# Shaping a minibinder for a bacterial IS200/IS605 family transposase

Our target, a bacterial IS200/IS605 family transposase: MKNDFVLKGRSVSDLKVHLVLTTKYRRKAFTGEMLRRLHVILEELLVKWDCKLVEFNGEEDHIHCLFQYHPDLELSKLINNLKSVSSRKLRQEFSEHLAEIYWKDVFWNGSYFVASCGGVTISTLRKYIENQNSPEE

Our starting minibinder, 69 residues long: QGSVDMVYVRLFFKERGLKVTFKELKKGVIRIMVKMASKKEEDPGMSMEEVLLESMLEVAEEVKKEKAQ

This is the structural model for those sequences.
Amino acid sequence: MKNDFVLKGRSVSDLKVHLVLTTKYRRKAFTGEMLRRLHVILEELLVKWDCKLVEFNGEEDHIHCLFQYHPDLELSKLINNLKSVSSRKLRQEFSEHLAEIYWKDVFWNGSYFVASCGGVTISTLRKYIENQNSPEE
Amino acid sequence: QGSVDMVYVRLFFKERGLKVTFKELKKGVIRIMVKMASKKEEDPGMSMEEVLLESMLEVAEEVKKEKAQ
Repeated sequence: MKNDFVLKGRSVSDLKVHLVLTTKYRRKAFTGEMLRRLHVILEELLVKWDCKLVEFNGEEDHIHCLFQYHPDLELSKLINNLKSVSSRKLRQEFSEHLAEIYWKDVFWNGSYFVASCGGVTISTLRKYIENQNSPEE
Repeated sequence: QGSVDMVYVRLFFKERGLKVTFKELKKGVIRIMVKMASKKEEDPGMSMEEVLLESMLEVAEEVKKEKAQ
């Protein structure tokens, strides 16, 4: 029993990312209740993707979270799913509050950014950052 | 949509005379990403180089002022 975790350690511990999501137009849309609900939504979604939410923090116009993911996972597909499902659920559950802020069915900024530590990121080759995360492509 | 290397940000801060703890670096990187998202939304024509550089410069100045207090 003492070595089961060692056999799986790389697949769990090797890949973590910080994700920042901002509200559309940086509107101050989050209440404390909304952030608590979002925390639960993201945690449950990440489990469905065989991921683990490690940290979650929010402000009135953005959240940041840390989660573990597996190397075979397309990170952009995961994040787009997180955004799509959470937007729908928050708009349904807090509709009166959000109707005062947005006149369309929107919630998240279209752009999002991730950060990792110790990965090979060729920052001087800027095309990696912009072109690999555009859902319009 | 974009990826930020925390090691690169740490080096960027170091080159500007900022020594930061890991906690401070993490907070700074989050602030950089928030600024990047805002700049890209306000001006979709900005290159990622411009967005990243401007955001890092702004956060570096903010951190410098905070540590001087």

Let's begin with the site. The target offers a surface of β-strands carrying His18, Val20, His62, His64 and Phe113. Nearby are a loop with Lys24, Tyr25 and Arg26, and a helical stretch from Ile122 to Asn133.

The binder pairs a short strand with the target's backbone between Tyr112 and Ser116, and lays its second helix across the sheet. The structures and effects we'll discuss are all predicted, and none is measured. We compare each design with the best so far, which I'll call the parent sequence.

## Design 1: M33A+A37Q

Due to M33A+A37Q, the predicted interaction is severely undermined. In the parent's second helix, Met33 rests on target Val20, Phe113, Val114 and Ala115, while Ala37 sits against Phe113. The variant can't be placed reliably on the target. Alanine may leave a hollow, and glutamine may crowd a tight spot, but we can't separate the two effects. We keep the parent.

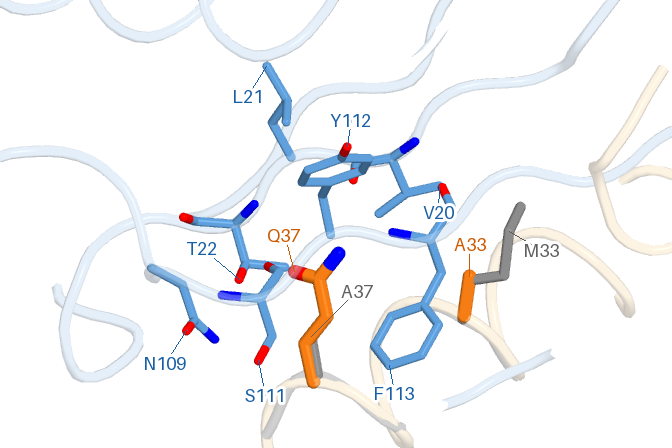
M33A+A37Q laid onto the parent's pose near target Val20, Asn109 and Phe113, with old side chains gray, new ones orange and target residues blue. Each close-up shows one of several predicted models, with close polar atoms joined by dashes; some don't hold up in repeat predictions, and the text doesn't count them.

## Design 2: I30R

As for I30R, the binder ends up binding far worse in the prediction. Ile30, also in the second helix, lies against target His64, and with arginine no convincing complex emerges. A long, charged side chain probably fits poorly where a compact hydrophobic one meets the sheet. Isoleucine stays.

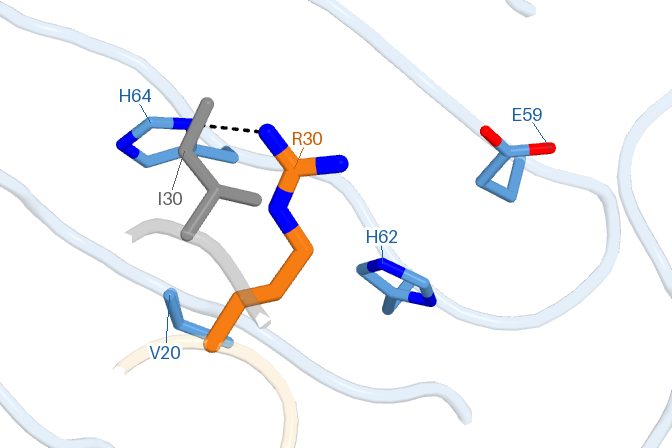
I30R beside target Val20, Glu59, His62 and His64.

## Design 3: Q1N+R10Y

With Q1N+R10Y, the binder is predicted to hold the target much more firmly. At the binder's tip, Asn1 touches and hydrogen-bonds to target Tyr112, as glutamine does, but gives up Ser111. In the first helix, Arg10 has no lasting partner, whereas Tyr10 settles against target Tyr128 and Ile129.

Binder Val7 also gains contact with target Leu125, and binder Asp5 and Lys14 hydrogen-bond to the target's Gly118 backbone and Gln132, respectively. The new aromatic ring plausibly helps engage the target's helix, although neither change is tested alone. This becomes our parent sequence.

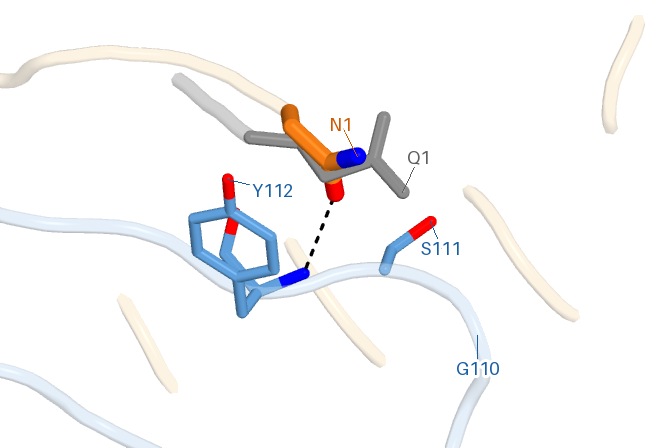
Q1N near target Gly110, Ser111 and Tyr112, with the old binder laid onto the new pose.

## Design 4: K35Y

K35Y is worth a look, because it improves predicted binding. Lys35, in the second helix, makes no consistent contact, and tyrosine only grazes target Arg26. Yet that arginine now meets binder Val34 and loses its hydrogen bond to binder Ser38, while binder Met6 leaves target Cys117. Better packing around the arginine may be the reason. We carry Tyr35 forward.

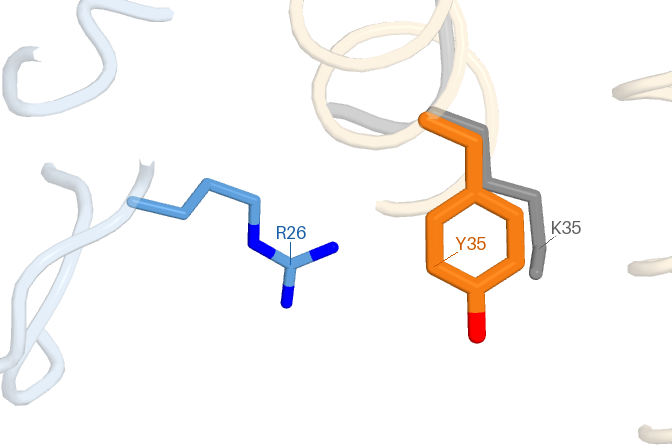
K35Y next to target Arg26.

## Design 5: Y10F+V29L

Of the two, the parent sequence and the Y10F+V29L variant, neither is clearly the better predicted binder. Phe10 still lies against target Tyr128 and Ile129, suggesting that the ring matters more than the hydroxyl. In the second helix, Leu29 meets target Ala115 more fully than valine does. Other contacts come and go, including the loss of binder Phe22 against target Ile129, so effects may cancel. We take neither change.

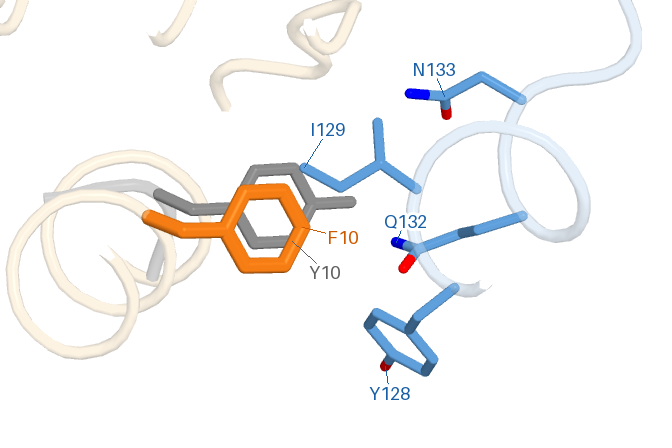
Y10F beside target Tyr128, Ile129, Gln132 and Asn133.

## Design 6: M33V

Due to M33V, the modelled interaction is undermined. Here we see position 33 on its own. Valine still touches target Val20 and Phe113 but no longer reaches Val114 and Ala115, and new contacts from binder Asn1 and Ser3 don't make up for it. Methionine's length seems to matter, and we keep it.

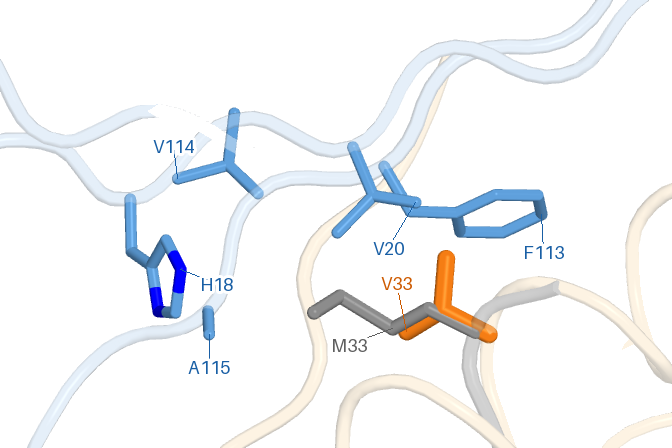
M33V among target His18, Val20, Phe113, Val114 and Ala115.

## Design 7: S3D

As for S3D, the binder is expected to bind about as well as before. Ser3, on the binder's strand, just brushes target Val114 and Ser116. Aspartate leans on the first and hydrogen-bonds to the second, while binder Met6 loses target Leu125. A new hydrogen bond may do little more than replace one to water. The parent stands.

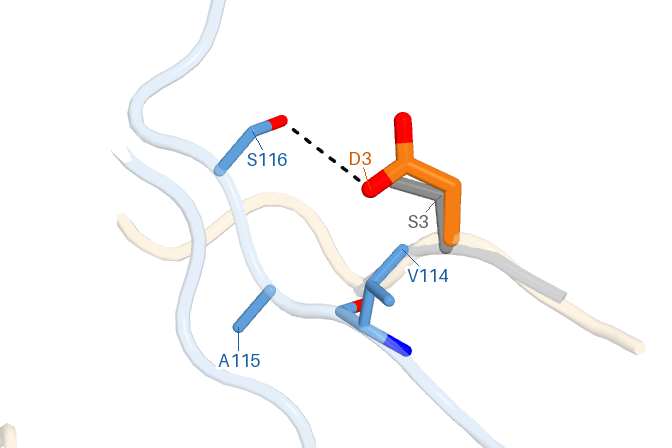
S3D alongside target Val114, Ala115 and Ser116.

## Design 8: M36R

With M36R, the binder holds the target far less firmly in the model. Both side chains reach from the second helix to target Phe113, and the only contact lost is between binder Val7 and target Cys117. So the contacts hardly explain a drop this large. One possibility is the cost of bringing a charge into the hydrophobic cluster around that ring. We retain Met36.

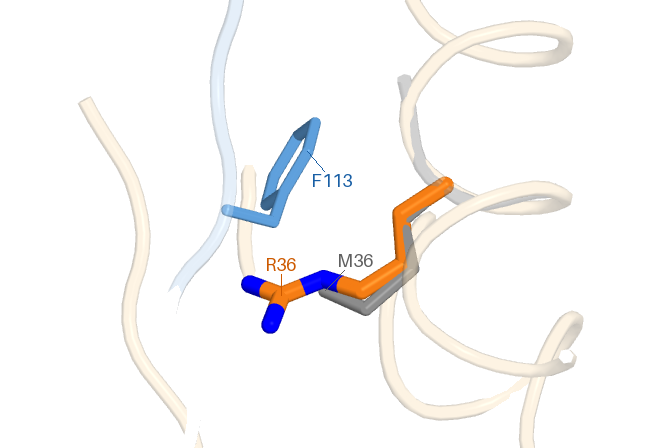
M36R next to target Phe113.

## Design 9: V4S+Y35H

V4S+Y35H deserves a look, because it greatly impairs predicted binding. In the parent, Val4 pairs its backbone with target Val114 and Ser116, and Tyr35 skims target Arg26. The variant has no dependable bound arrangement. Serine could make the same backbone bonds, but it favors a strand less than valine does, so the pairing may loosen. Losing the tyrosine could contribute too. We drop both changes.

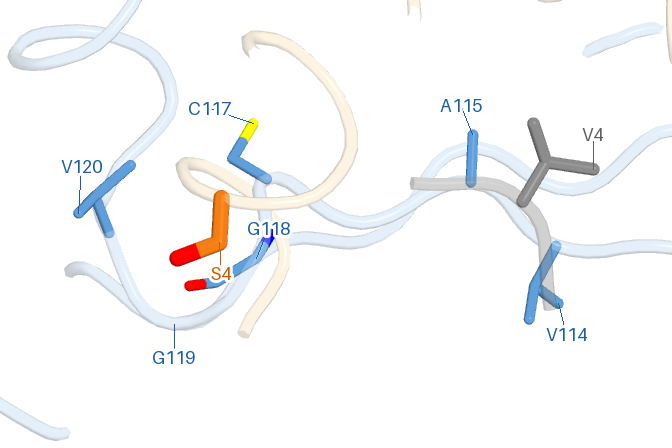
V4S laid onto the parent's pose near target Val114, Ala115, Cys117 and Val120.

## Design 10: V34A+E41P

Of the two, the parent sequence and the V34A+E41P variant, the better predicted binder is the parent, by far. Its Val34 touches target Arg26 and His62, and Glu41, further along the second helix, forms a salt bridge with target Lys24 and a hydrogen bond to the Tyr25 backbone. Where the variant would sit is uncertain. Alanine offers less packing surface, while proline removes the charge and may distort the helix. Either could be responsible, and neither is kept.

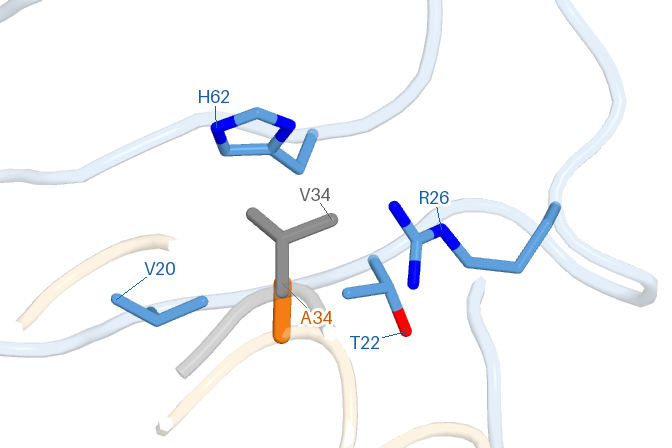
V34A among target Val20, Thr22, Arg26 and His62.

## Design 11: F22Y

Due to F22Y, the computed interaction is reinforced. At the start of the binder's second helix, either ring nestles among target Ile122, Leu125, Arg126 and Ile129. Binder Gly2 and Asp5 actually lose hydrogen bonds to target Tyr112 and Gly118, so the contacts don't account for the gain. Perhaps the hydroxyl suits the polar edge of this patch. Tyr22 joins the parent sequence.

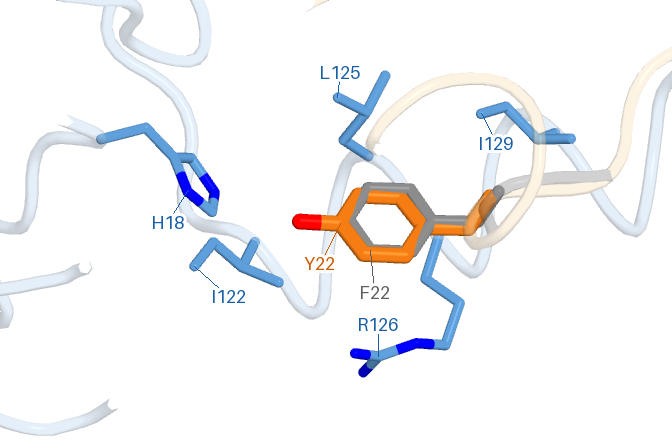
F22Y among target Ile122, Leu125, Arg126 and Ile129.

## Design 12: E41D

As for E41D, the binder ends up with weaker predicted binding. Aspartate keeps the charge but is one carbon shorter. It still touches target Asn109, yet loses the salt bridge to Lys24, along with the hydrogen bond and packing at Tyr25. Apparently the acid needs glutamate's length to reach this target loop, so we stay with Glu41.

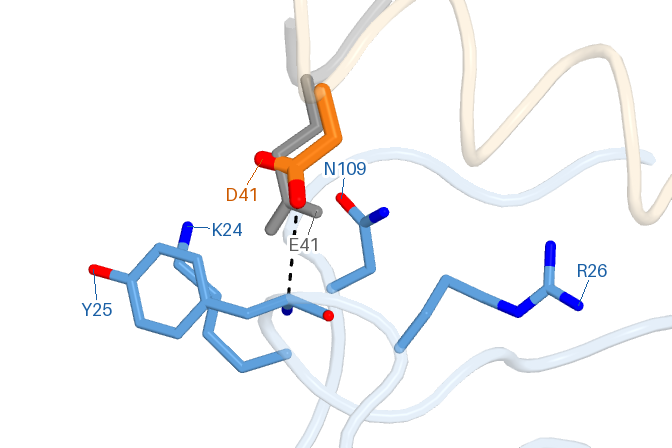
E41D near target Lys24, Tyr25, Arg26 and Asn109.

## Design 13: S3E+T21N

With S3E+T21N, the binder is predicted to hold the target about as firmly. Glu3 turns a light touch on target Val114 into closer packing and hydrogen-bonds to Ser116, much as aspartate does, again with no evident benefit. In a binder loop, Asn21 remains at the fringe of target Ile129 and Asn133, just like threonine. The parent is unchanged.

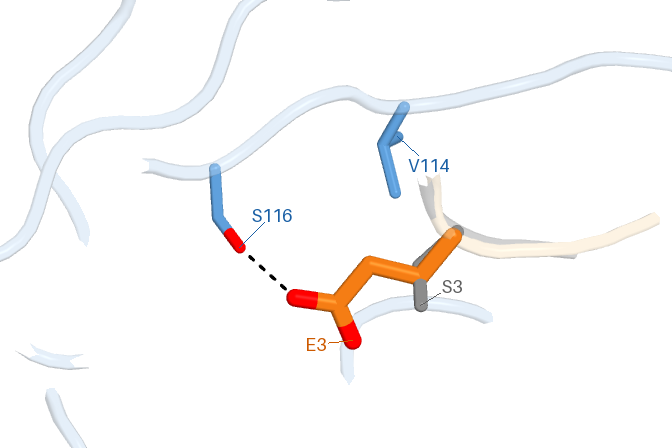
S3E alongside target Val114 and Ser116.

## Design 14: D5N+V51L

D5N+V51L is worth a look, because it improves modelled binding. On the strand, Asn5 makes the same glancing contacts as aspartate with target Ser116, Cys117 and Gly118. In the third helix, Leu51 just reaches target Phe113, where valine has no regular contact, and binder Lys40 now meets target Ser111. Removing a charge or extending the hydrophobic cluster might help, but these small shifts don't tell us which. Both changes go forward.

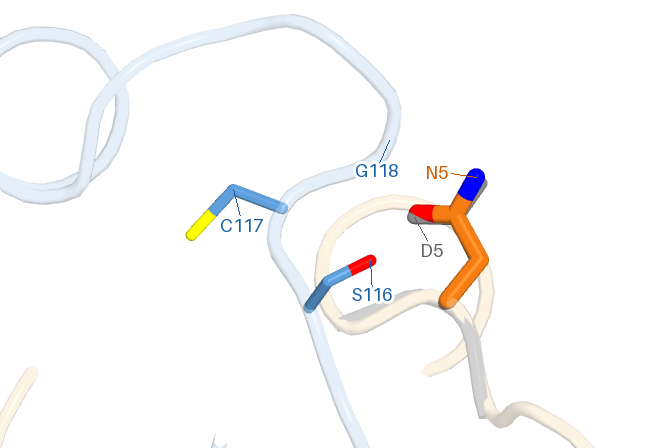
D5N beside target Ser116, Cys117 and Gly118.

## Design 15: T21Y+M33Y

Between the parent sequence and the T21Y+M33Y variant, the predicted advantage lies heavily with the parent. Its Thr21 is peripheral, while Met33 fits among target Val20, Phe113, Val114 and Ala115. The variant yields no trustworthy placement. I suspect a rigid, bulky ring can't fit where methionine does, though the loop change may share the blame. We keep the parent.

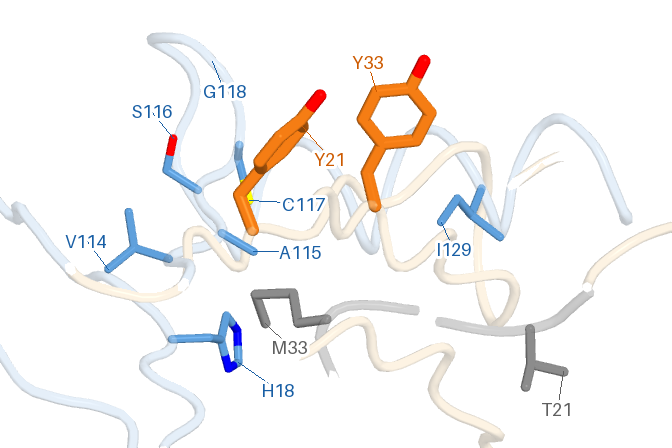
T21Y+M33Y laid onto the parent's pose near target His18, Val114, Ala115 and Ile129.

## Design 16: K40R

K40R leaves the predicted interaction essentially undisturbed. Late in the second helix, Lys40 rests against target Ser111, while arginine touches Phe113 instead. The charge is the same, and the exchange of partners appears to be an even one. We retain lysine.

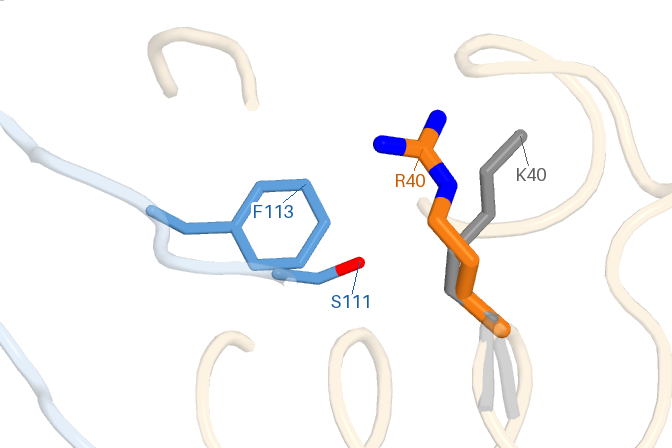
K40R near target Ser111 and Phe113.

## What this target wants from a binder

The best design in our series carries Q1N+D5N+R10Y+F22Y+K35Y+V51L. Its interface is modelled with confidence, and it is predicted to bind far better than the start.

Here is its sequence: NGSVNMVYVYLFFKERGLKVTYKELKKGVIRIMVYMASKKEEDPGMSMEELLLESMLEVAEEVKKEKAQ

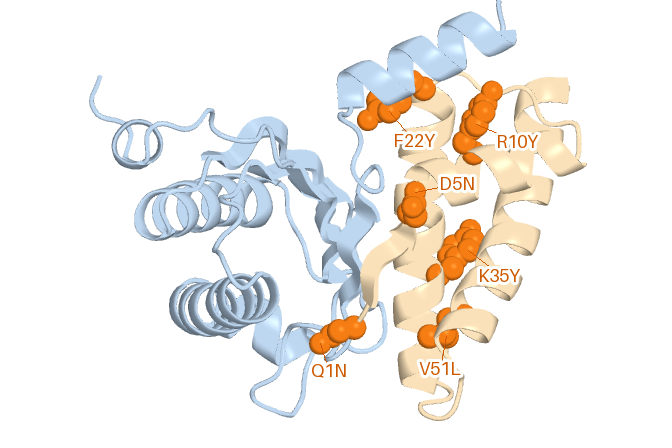
The whole final complex, with the target pale blue, the binder pale orange and side chains that differ from the start as orange spheres.

So what do the predictions favor? First, a binder strand whose backbone, at Gly2, Val4 and the adjoining Met6, pairs with target Val114 and Ser116, probably helped by a strand-forming side chain at position 4.

Second, they favor hydrophobic side chains over the target's Val20, His62, His64 and Phe113. The binder supplies Ile30, Met33, Val34, Met36, Ala37 and Met48, and position 33 appears to need a long, flexible one.

Third, they favor aromatic rings against the target's helix, with tyrosine or apparently phenylalanine at binder position 10, and preferably tyrosine at 22. Around the edges, binder Tyr35 is preferred to lysine, binder Lys26 pairs with target Glu55, and binder Glu41 reaches target Lys24.

The predictions argue against arginine at binder positions 30 and 36, and against shorter side chains at 33 and 41. Serine at 4, tyrosine at 33, alanine at 34, glutamine at 37 and proline at 41 are suspect too, though we see them only in paired changes. And an added hydrogen bond from position 3 brings no clear predicted benefit.